Biochemist: The target is bacterial ribose 5-phosphate isomerase B.

Target sequence: MIIALGTDHSGFALKSELTEYMESIGIRIIDHGAYTPERIDFPDIARLVCESVRKGEADRGMMLCGSGLGACIAANKIPGIRAAVCHDVYSAHQGVEHDDVNVLCLGGKIIGPWHAKDIISAFVNAKFSTDTYFRQRLQKLDQLELDYAREWVRRNDVP

Starting binder: SEKARMLIYIALLTAFRYKRGWASAEEVRADLDEARRAFAANGVEDDYAEQVEQAEEILRSSR

Predicted complex (target, then binder):
């Protein structure tokens, strides 16, 4: 499995240890930075990580920041991305299994490296369910996004 | 133009739906053609060339 990895300055401290862990379990990393603890804007990191995922260069993405929330919001604005903040093992594998989550967001101010490793293991080992129930729900989710994007165009297409 | 940007966003969403079997290649091309017309009308074809290529690549790689 190939993971596109990105962090802002608040998530930087976890990067080295989590990268080492992922490599130790056979994960290949595409590292999009940050490369220093200096401030960097999380939307710029989200763009790089999510671009690798939606182009198929990486199988999934991972973002490390202070809480994971801003990264998750930014990632979910990018077509083809389903990002989730997961600070427990259950949500990490359920998000993949039921909602086809392809970008994991973690908060370095919320969890330590031991818990993060368990969450990562659950995330990378999970697969989207073949049950038509979850596939049909995901189709409704994608339709929701499309409907509101088309509504925006209609409302802003004033003669 | 925000309309042009939103139209290419829609085309990319439809392309990802196509990849899952929820949309047809024709639907992707229709949305992409609408986006291209907006690009031409606003002189911004170069600004969105990468997103157009992403949608085209999805069409090629899925079939």
């Amino acid at each position: 499995m190939i993971i596109a990895l990105g962090t802002d300055h608040s998530g930087f401290a976890l990067k080295s240890e989590l990268t080492e862990y992922m490599e130790s379990i056979g994960i290949r990393i595409i590292d999009h930075g940050a490369y220093t603890p200096e401030r960097i804007d999380f939307p710029d990191i989200a763009r790089l990580v999510c671009e690798s995922v939606r182009k198929g260069e990486a199988d999934r993405g991972m973002m490390l920041c202070g809480s994971g929330l801003g990264a998750c919001i930014a990632a979910n604005k990018i077509p083809g991305i389903r990002a989730a903040v997961c600070h427990d093992v259950y949500s990490a594998h359920q998000g993949v299994e039921h909602d086809d989550v392809n970008v994991l967001c973690l908060g370095g101010k919320i969890i330590g490296p031991w818990h993060a490793k368990d969450i990562i293991s659950a995330f990378v080992n999970a697969k989207f369910s073949t049950d038509t129930y979850f596939r049909q729900r995901l189709q409704k989710l994608d339709q929701l996004e499309l409907d509101y994007a088309r509504e925006w165009v209609r409302r802003n297409d004033v003669p | 133009s925000e309309k042009a940007r939103m139209l290419i966003y829609i085309a990319l969403l439809t392309a990802f739906r196509y990849k899952r079997g929820w949309a047809s290649a024709e639907e992707v091309r229709a949305d992409l053609d609408e986006a291209r017309r907006a690009f031409a009308a606003n002189g911004v074809e170069d600004d969105y060339a990468e997103q157009v290529e992403q949608a085209e690549e999805i069409l090629r790689s899925s079939r």

Structural biologist: Every structure and change in binding here is a prediction rather than a measurement.

Biochemist: What does mutating the binder's arginine 20 to lysine do?

Structural biologist: Arg20, on the first helix, forms a salt bridge with the target's Asp100 and a backbone hydrogen bond to Arg135, near the positive charges of Arg82 and Arg135. Predicted stability hardly moves, so the starting design remains the current lead. Lysine keeps both bonds and adds contact with the target's Leu138, suggesting either positive side chain serves.

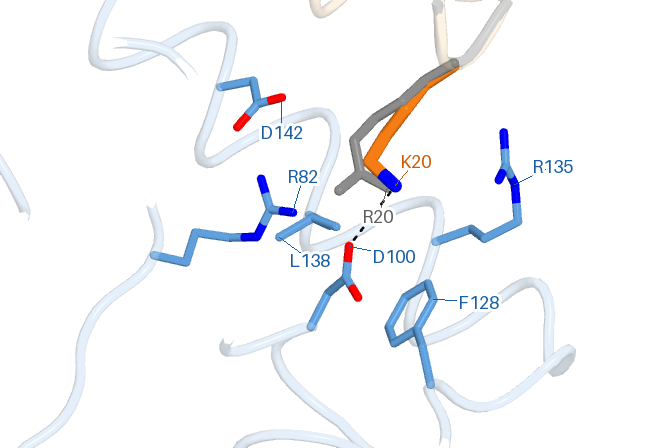
Arginine 20 to lysine near the target's Arg82, Asp100 and Arg135, with the old side chain gray, the new one orange and target residues blue. Each close-up shows one of several predicted models, with close polar atoms joined by dashes; the text follows the consensus of the predictions, so the two can differ.

Biochemist: And methionine 6 to leucine with tryptophan 22 to histidine?

Structural biologist: Met6 lies against the target's Ala149, Trp152 and Val153, while Trp22, in a loop, covers its Arg135, Leu138, Gln139 and Asp142. The pair is predicted to destabilize the complex. Leucine loses Ala149, and histidine retains only Gln139, now with a hydrogen bond. Reduced packing may be responsible, though the binder's Arg20 also loses its salt bridge.

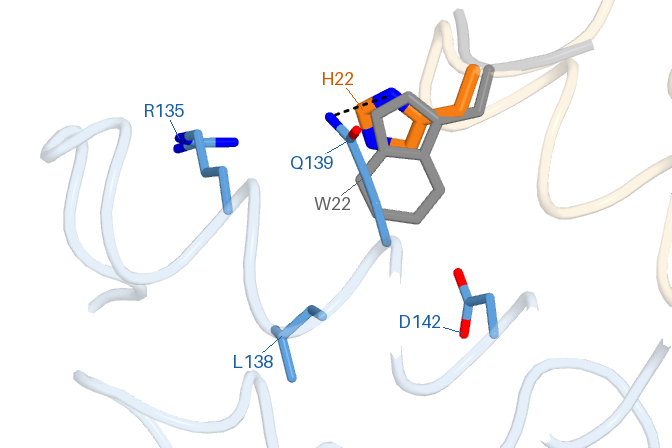
Tryptophan 22 to histidine beside the target's Arg135, Leu138, Gln139 and Asp142.

Biochemist: What about glutamate 50 to lysine and glutamine 54 to arginine?

Structural biologist: On the third helix, Glu50 pairs with the target's Lys55, and Gln54 hydrogen-bonds to its Glu51 and Arg54. These mutations are predicted to destabilize the complex, and no reliable binding arrangement emerges. Added positive charge probably suits the target's Arg54 and Lys55 poorly.

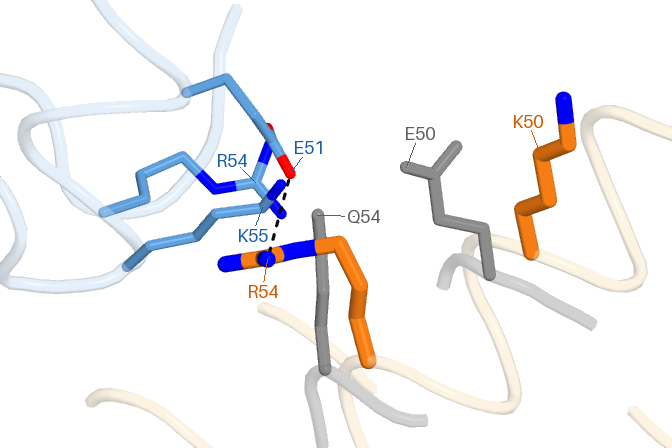
Glutamate 50 to lysine and glutamine 54 to arginine near the target's Glu51, Arg54 and Lys55.

Biochemist: Suppose leucine 13 goes to valine and arginine 17 to glutamate.

Structural biologist: Leu13 nestles against the target's Pro79, Glu145 and Leu146, and Arg17 hydrogen-bonds to its Gln143. Destabilization is the prediction. Valine keeps the same neighbors, but glutamate loses the hydrogen bond and sits by the target's Asp142. Repulsion is plausible, although valine's smaller size could also matter.

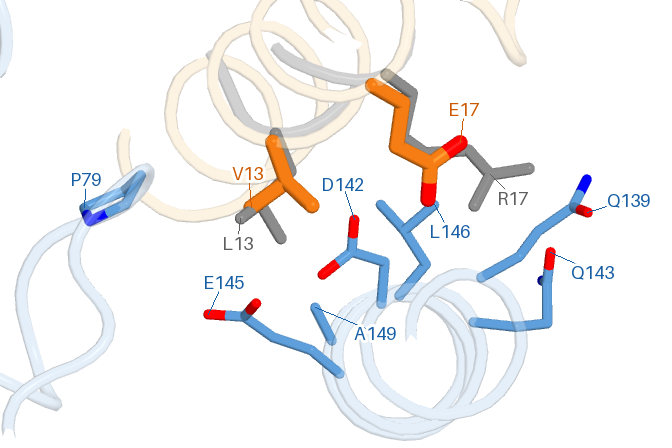
Leucine 13 to valine and arginine 17 to glutamate near the target's Pro79, Asp142, Gln143 and Leu146.

Biochemist: How about glutamate 2 to alanine plus phenylalanine 16 to leucine?

Structural biologist: Glu2 touches the target's Trp152, and Phe16 spans its Arg54, Pro79 and Gly80. The complex is predicted to be about as stable, and neither mutation is kept. Alanine still reaches Trp152 and leucine only Pro79, so the charge and the ring both seem dispensable.

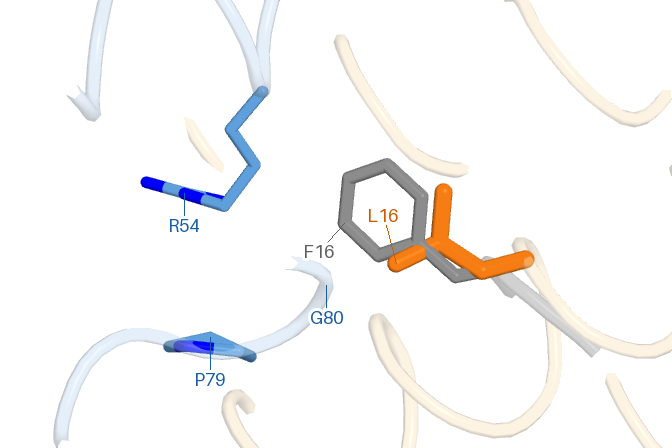
Phenylalanine 16 to leucine beside the target's Arg54, Pro79 and Gly80.

Biochemist: And leucine 7 to tyrosine with isoleucine 10 to alanine?

Structural biologist: Leu7 meets the target's Val153, and Ile10 rests on its Ala149 and Arg150. Together the mutations are predicted to destabilize the complex, leaving the binder's placement uncertain. Alanine might leave a hollow, or tyrosine might crowd the target's helix.

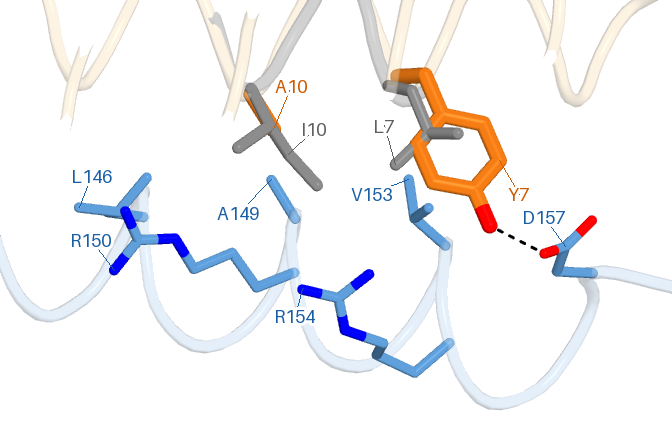
Leucine 7 to tyrosine and isoleucine 10 to alanine facing the target's Ala149, Arg150 and Val153.

Biochemist: What does isoleucine 10 to glutamine do alone?

Structural biologist: It replaces that same hydrophobic contact with the target's Ala149 and Arg150. This is predicted to destabilize the complex greatly, with no dependable docking. The site probably needs isoleucine's nonpolar, branched shape.

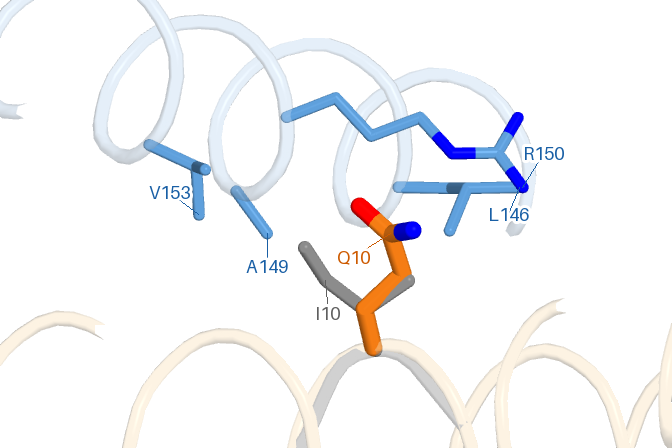
Isoleucine 10 to glutamine, overlaid on the current lead's pose, near the target's Leu146, Ala149 and Arg150.

Biochemist: What if leucine 13 and glutamine 54 both go to glutamate?

Structural biologist: Leu13 contacts the target's Pro79, Glu145 and Leu146, and Gln54 its Glu51, Arg54 and Lys55. The mutant is predicted to destabilize the complex. The binder's Glu54 gains a salt bridge to the target's Arg54, but Glu13 lands near the target's acidic Asp142 and Glu145, the likelier problem.

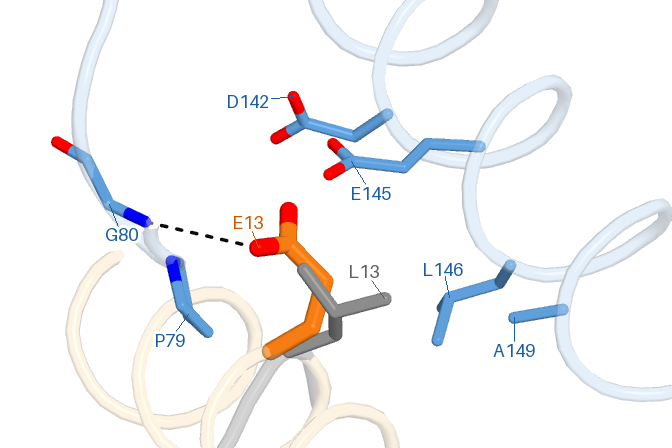
Leucine 13 to glutamate among the target's Pro79, Asp142, Glu145 and Leu146.

Biochemist: And tryptophan 22 to phenylalanine?

Structural biologist: Trp22 covers the target's Arg135, Leu138, Gln139 and Asp142. Predicted stability is essentially unchanged, so tryptophan stays. The smaller ring reaches all four, which may explain the tolerance, while the binder's Arg20 switches its salt bridge from the target's Asp100 to Asp142.

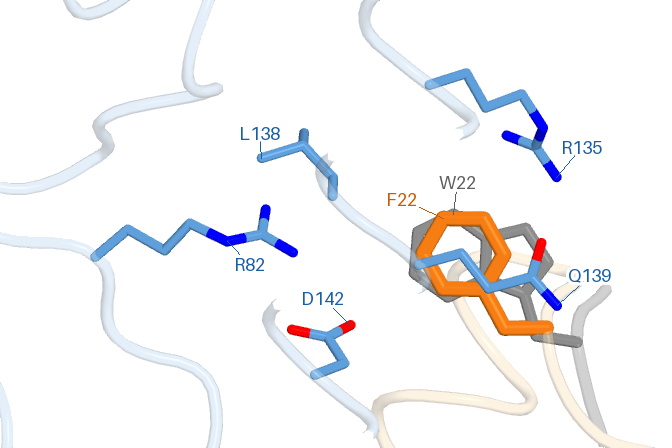
Tryptophan 22 to phenylalanine against the target's Arg135, Leu138, Gln139 and Asp142.

Biochemist: What about lysine 3 to valine with glutamine 54 to asparagine?

Structural biologist: Lys3 forms a salt bridge with the target's Asp157, and Gln54 hydrogen-bonds to its Glu51 and Arg54. The pair is predicted to stabilize the complex and becomes the current lead. Valine packs against the target's Trp152, Asn156 and Asp157, while asparagine keeps the bond to Arg54. That packing may outweigh the lost salt bridge, but either mutation could be responsible.

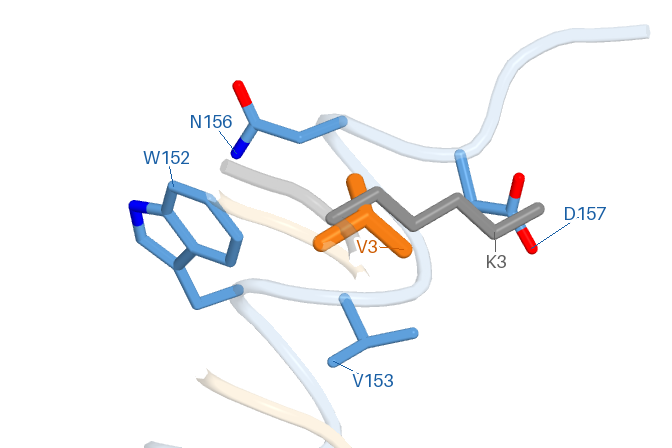
Lysine 3 to valine beside the target's Trp152, Asn156 and Asp157.

Biochemist: Then tryptophan 22 to glycine and asparagine 54 to glutamate?

Structural biologist: In the current lead, Trp22 touches the target's Leu138 and Gln139, and Asn54 bonds to its Arg54. The predicted effect is neutral, and neither is adopted. Glycine only grazes Gln139, while glutamate forms a salt bridge with the target's Arg54. A gain may offset a loss, or the ring may contribute little.

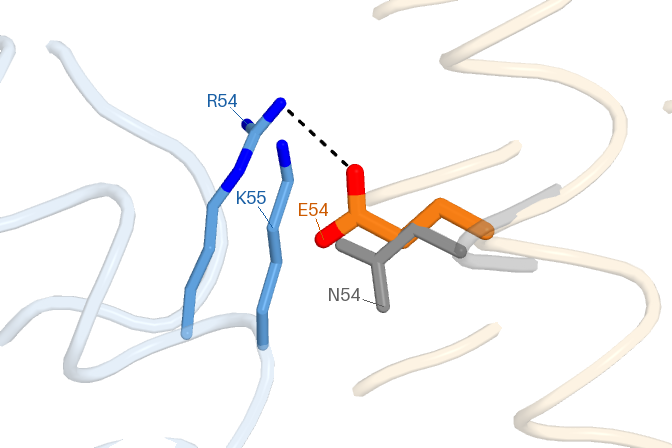
Asparagine 54 to glutamate near the target's Arg54 and Lys55.

Biochemist: How do isoleucine 10 to methionine and aspartate 31 to threonine fare?

Structural biologist: Ile10 here contacts the target's Leu146, Ala149 and Arg150, and Asp31, on the second helix, pairs with that arginine. A large destabilization is predicted, without a trustworthy binding position. Both mutations alter partners of Arg150: threonine lacks the charge, and methionine, though nonpolar, may fit poorly.

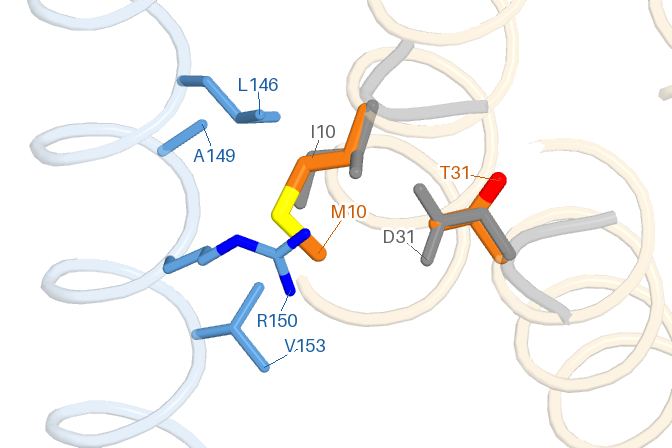
Isoleucine 10 to methionine and aspartate 31 to threonine around the target's Ala149 and Arg150.

Biochemist: And tyrosine 9 to histidine?

Structural biologist: Tyr9 lies against the target's Pro79, Glu145 and Ala149, hydrogen-bonding to Glu145. Histidine is predicted to stabilize the complex, making this the current lead. It retains only Pro79, while the binder's Leu12 gains contact with the target's Arg54. A smaller ring may let the helix settle, but the contacts don't clearly explain the gain.

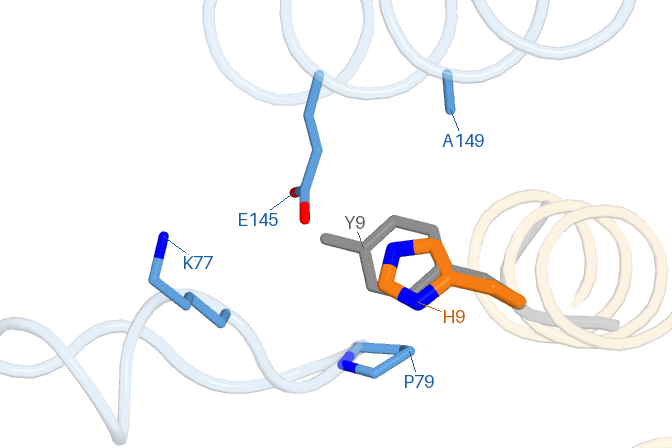
Tyrosine 9 to histidine near the target's Pro79, Glu145 and Ala149.

Biochemist: What does aspartate 31 to methionine do?

Structural biologist: Asp31 supplies the salt bridge to the target's Arg150. Replacing it is predicted to destabilize the complex. Methionine finds no lasting partner, so the charge pair probably matters.

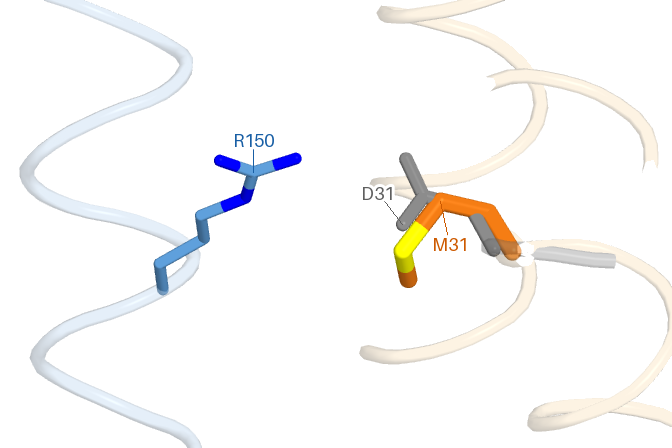
Aspartate 31 to methionine near the target's Arg150.

Biochemist: Take phenylalanine 16 to leucine, arginine 17 to asparagine, alanine 38 to valine and alanine 41 to arginine together.

Structural biologist: Phe16 covers the target's Arg54, Pro79 and Gly80, and Arg17 contacts its Gln143 and Leu146. Neither alanine, both on the second helix, makes steady contact. The combination is predicted to stabilize the complex greatly and becomes the current lead.

Arg41 forms a salt bridge with the target's Asp157, which Val38 brushes. Asn17 meets the target's Asp142, and Leu16 skims its Pro79 and Gly80. The binder's His9 and Thr14 also gain hydrogen bonds to the target's Glu145 and Arg150, respectively. These polar links could explain the gain, though no single mutation can be credited.

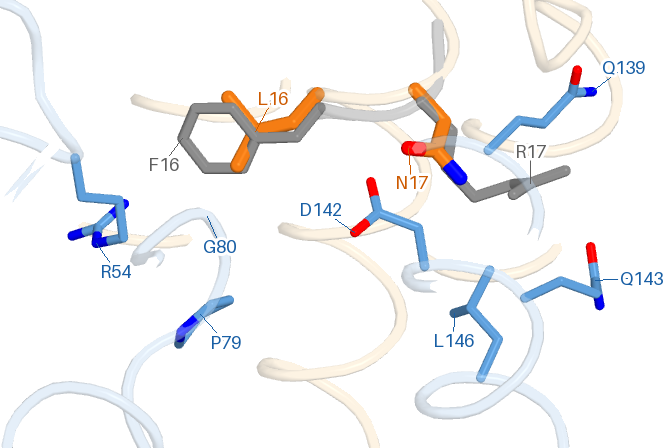
Phenylalanine 16 to leucine and arginine 17 to asparagine near the target's Pro79, Gly80, Asp142 and Gln143.

Biochemist: What about leucine 13 to glutamine, arginine 20 to leucine, glycine 21 to alanine and asparagine 54 to glycine?

Structural biologist: Leu13 now contacts the target's Asp142, Glu145 and Leu146. Arg20 pairs with the target's Asp100, Gly21 grazes its Arg135, and Asn54 bonds to its Arg54. This mutant is predicted to destabilize the complex severely. Glutamine gains a hydrogen bond to the backbone of the target's Gly80, but the salt bridge disappears and binder positions 21 and 54 lose contact. The losses probably add up.

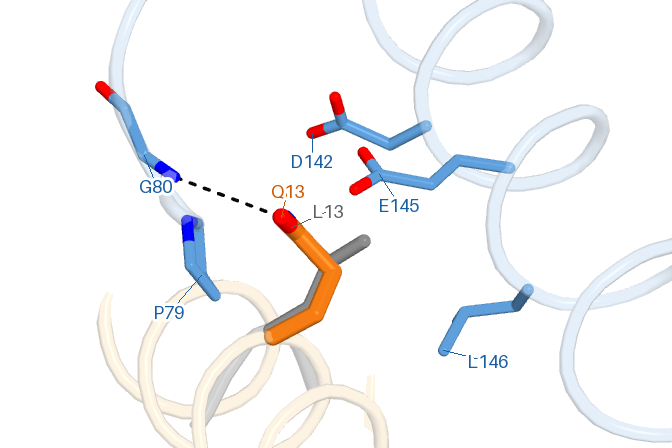
Leucine 13 to glutamine near the target's Pro79, Gly80 and Leu146.

Biochemist: And leucine 16 to glycine?

Structural biologist: Leu16 makes only light contact with the target's Pro79 and Gly80. The mutation is predicted to destabilize the complex. Glycine touches nothing steadily, and the binder's Leu13 and Asn17 lose the target's Asp142. Glycine's flexibility may loosen the helix.

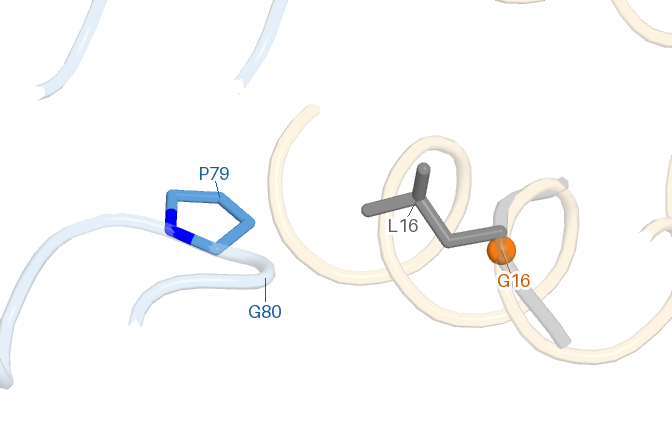
Leucine 16 to glycine beside the target's Pro79 and Gly80.

Biochemist: How about leucine 7 to methionine?

Structural biologist: Leu7 rests on the target's Val153. No appreciable change in stability is predicted, so leucine stays. Methionine makes the same contact, apparently an equivalent nonpolar partner.

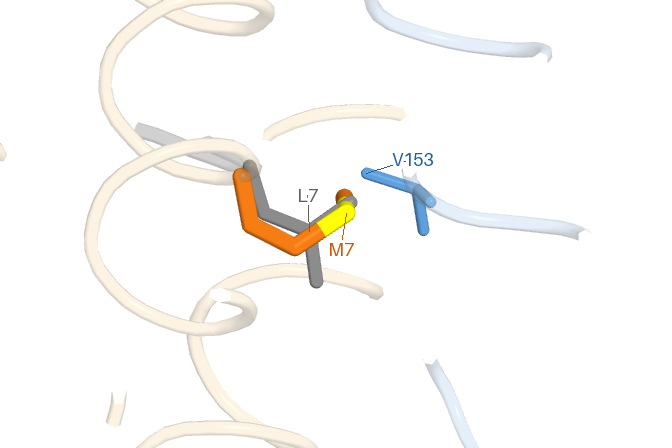
Leucine 7 to methionine against the target's Val153.

Biochemist: And isoleucine 10 and leucine 12, both to glutamate?

Structural biologist: Ile10 sits on the target's Ala149 and Arg150, and Leu12 on its Arg54 and Pro79. The pair is predicted to destabilize the complex sharply, and no convincing arrangement emerges. Despite the nearby arginines, charges probably cannot replace this hydrophobic packing.

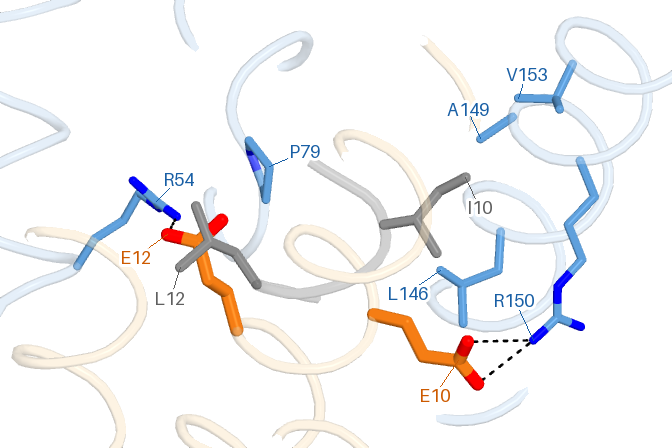
Isoleucine 10 and leucine 12 to glutamate near the target's Arg54, Pro79, Ala149 and Arg150.

Biochemist: Which design comes out best overall?

Structural biologist: The one carrying Val3, His9, Leu16, Asn17, Val38, Arg41 and Asn54. Its complex is predicted to be far more stable than the starting one, with a confidently modelled interface.

Final binder: SEVARMLIHIALLTALNYKRGWASAEEVRADLDEARRVFARNGVEDDYAEQVENAEEILRSSR

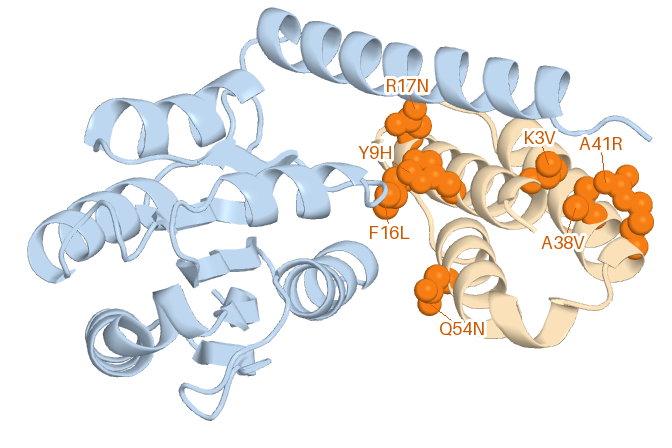
The whole final complex, with the target pale blue, the binder pale orange and side chains differing from the start as orange spheres.

Biochemist: So what does this target want from a binder?

Structural biologist: The predictions favor a helix laying nonpolar side chains along the target's Pro79, Leu146, Ala149, Trp152 and Val153. The binder's Ile10 looks most demanding, supported by Val3, Met6, Leu12, Leu13 and leucine or methionine at 7. Histidine is preferred over tyrosine at 9, while 16 and 22 need not be large.

Around that core, they favor complementary partners: aspartate at 31 for the target's Arg150, a positive residue at 20 for its Asp100, Arg41 for its Asp157, and a hydrogen-bond acceptor at 54 for its Arg54. They argue against polar replacements at binder positions 10 and 13, glycine at 16 and, on the evidence of paired mutations, negative charge facing the target's Asp142 or positive charge facing its Arg54 and Lys55.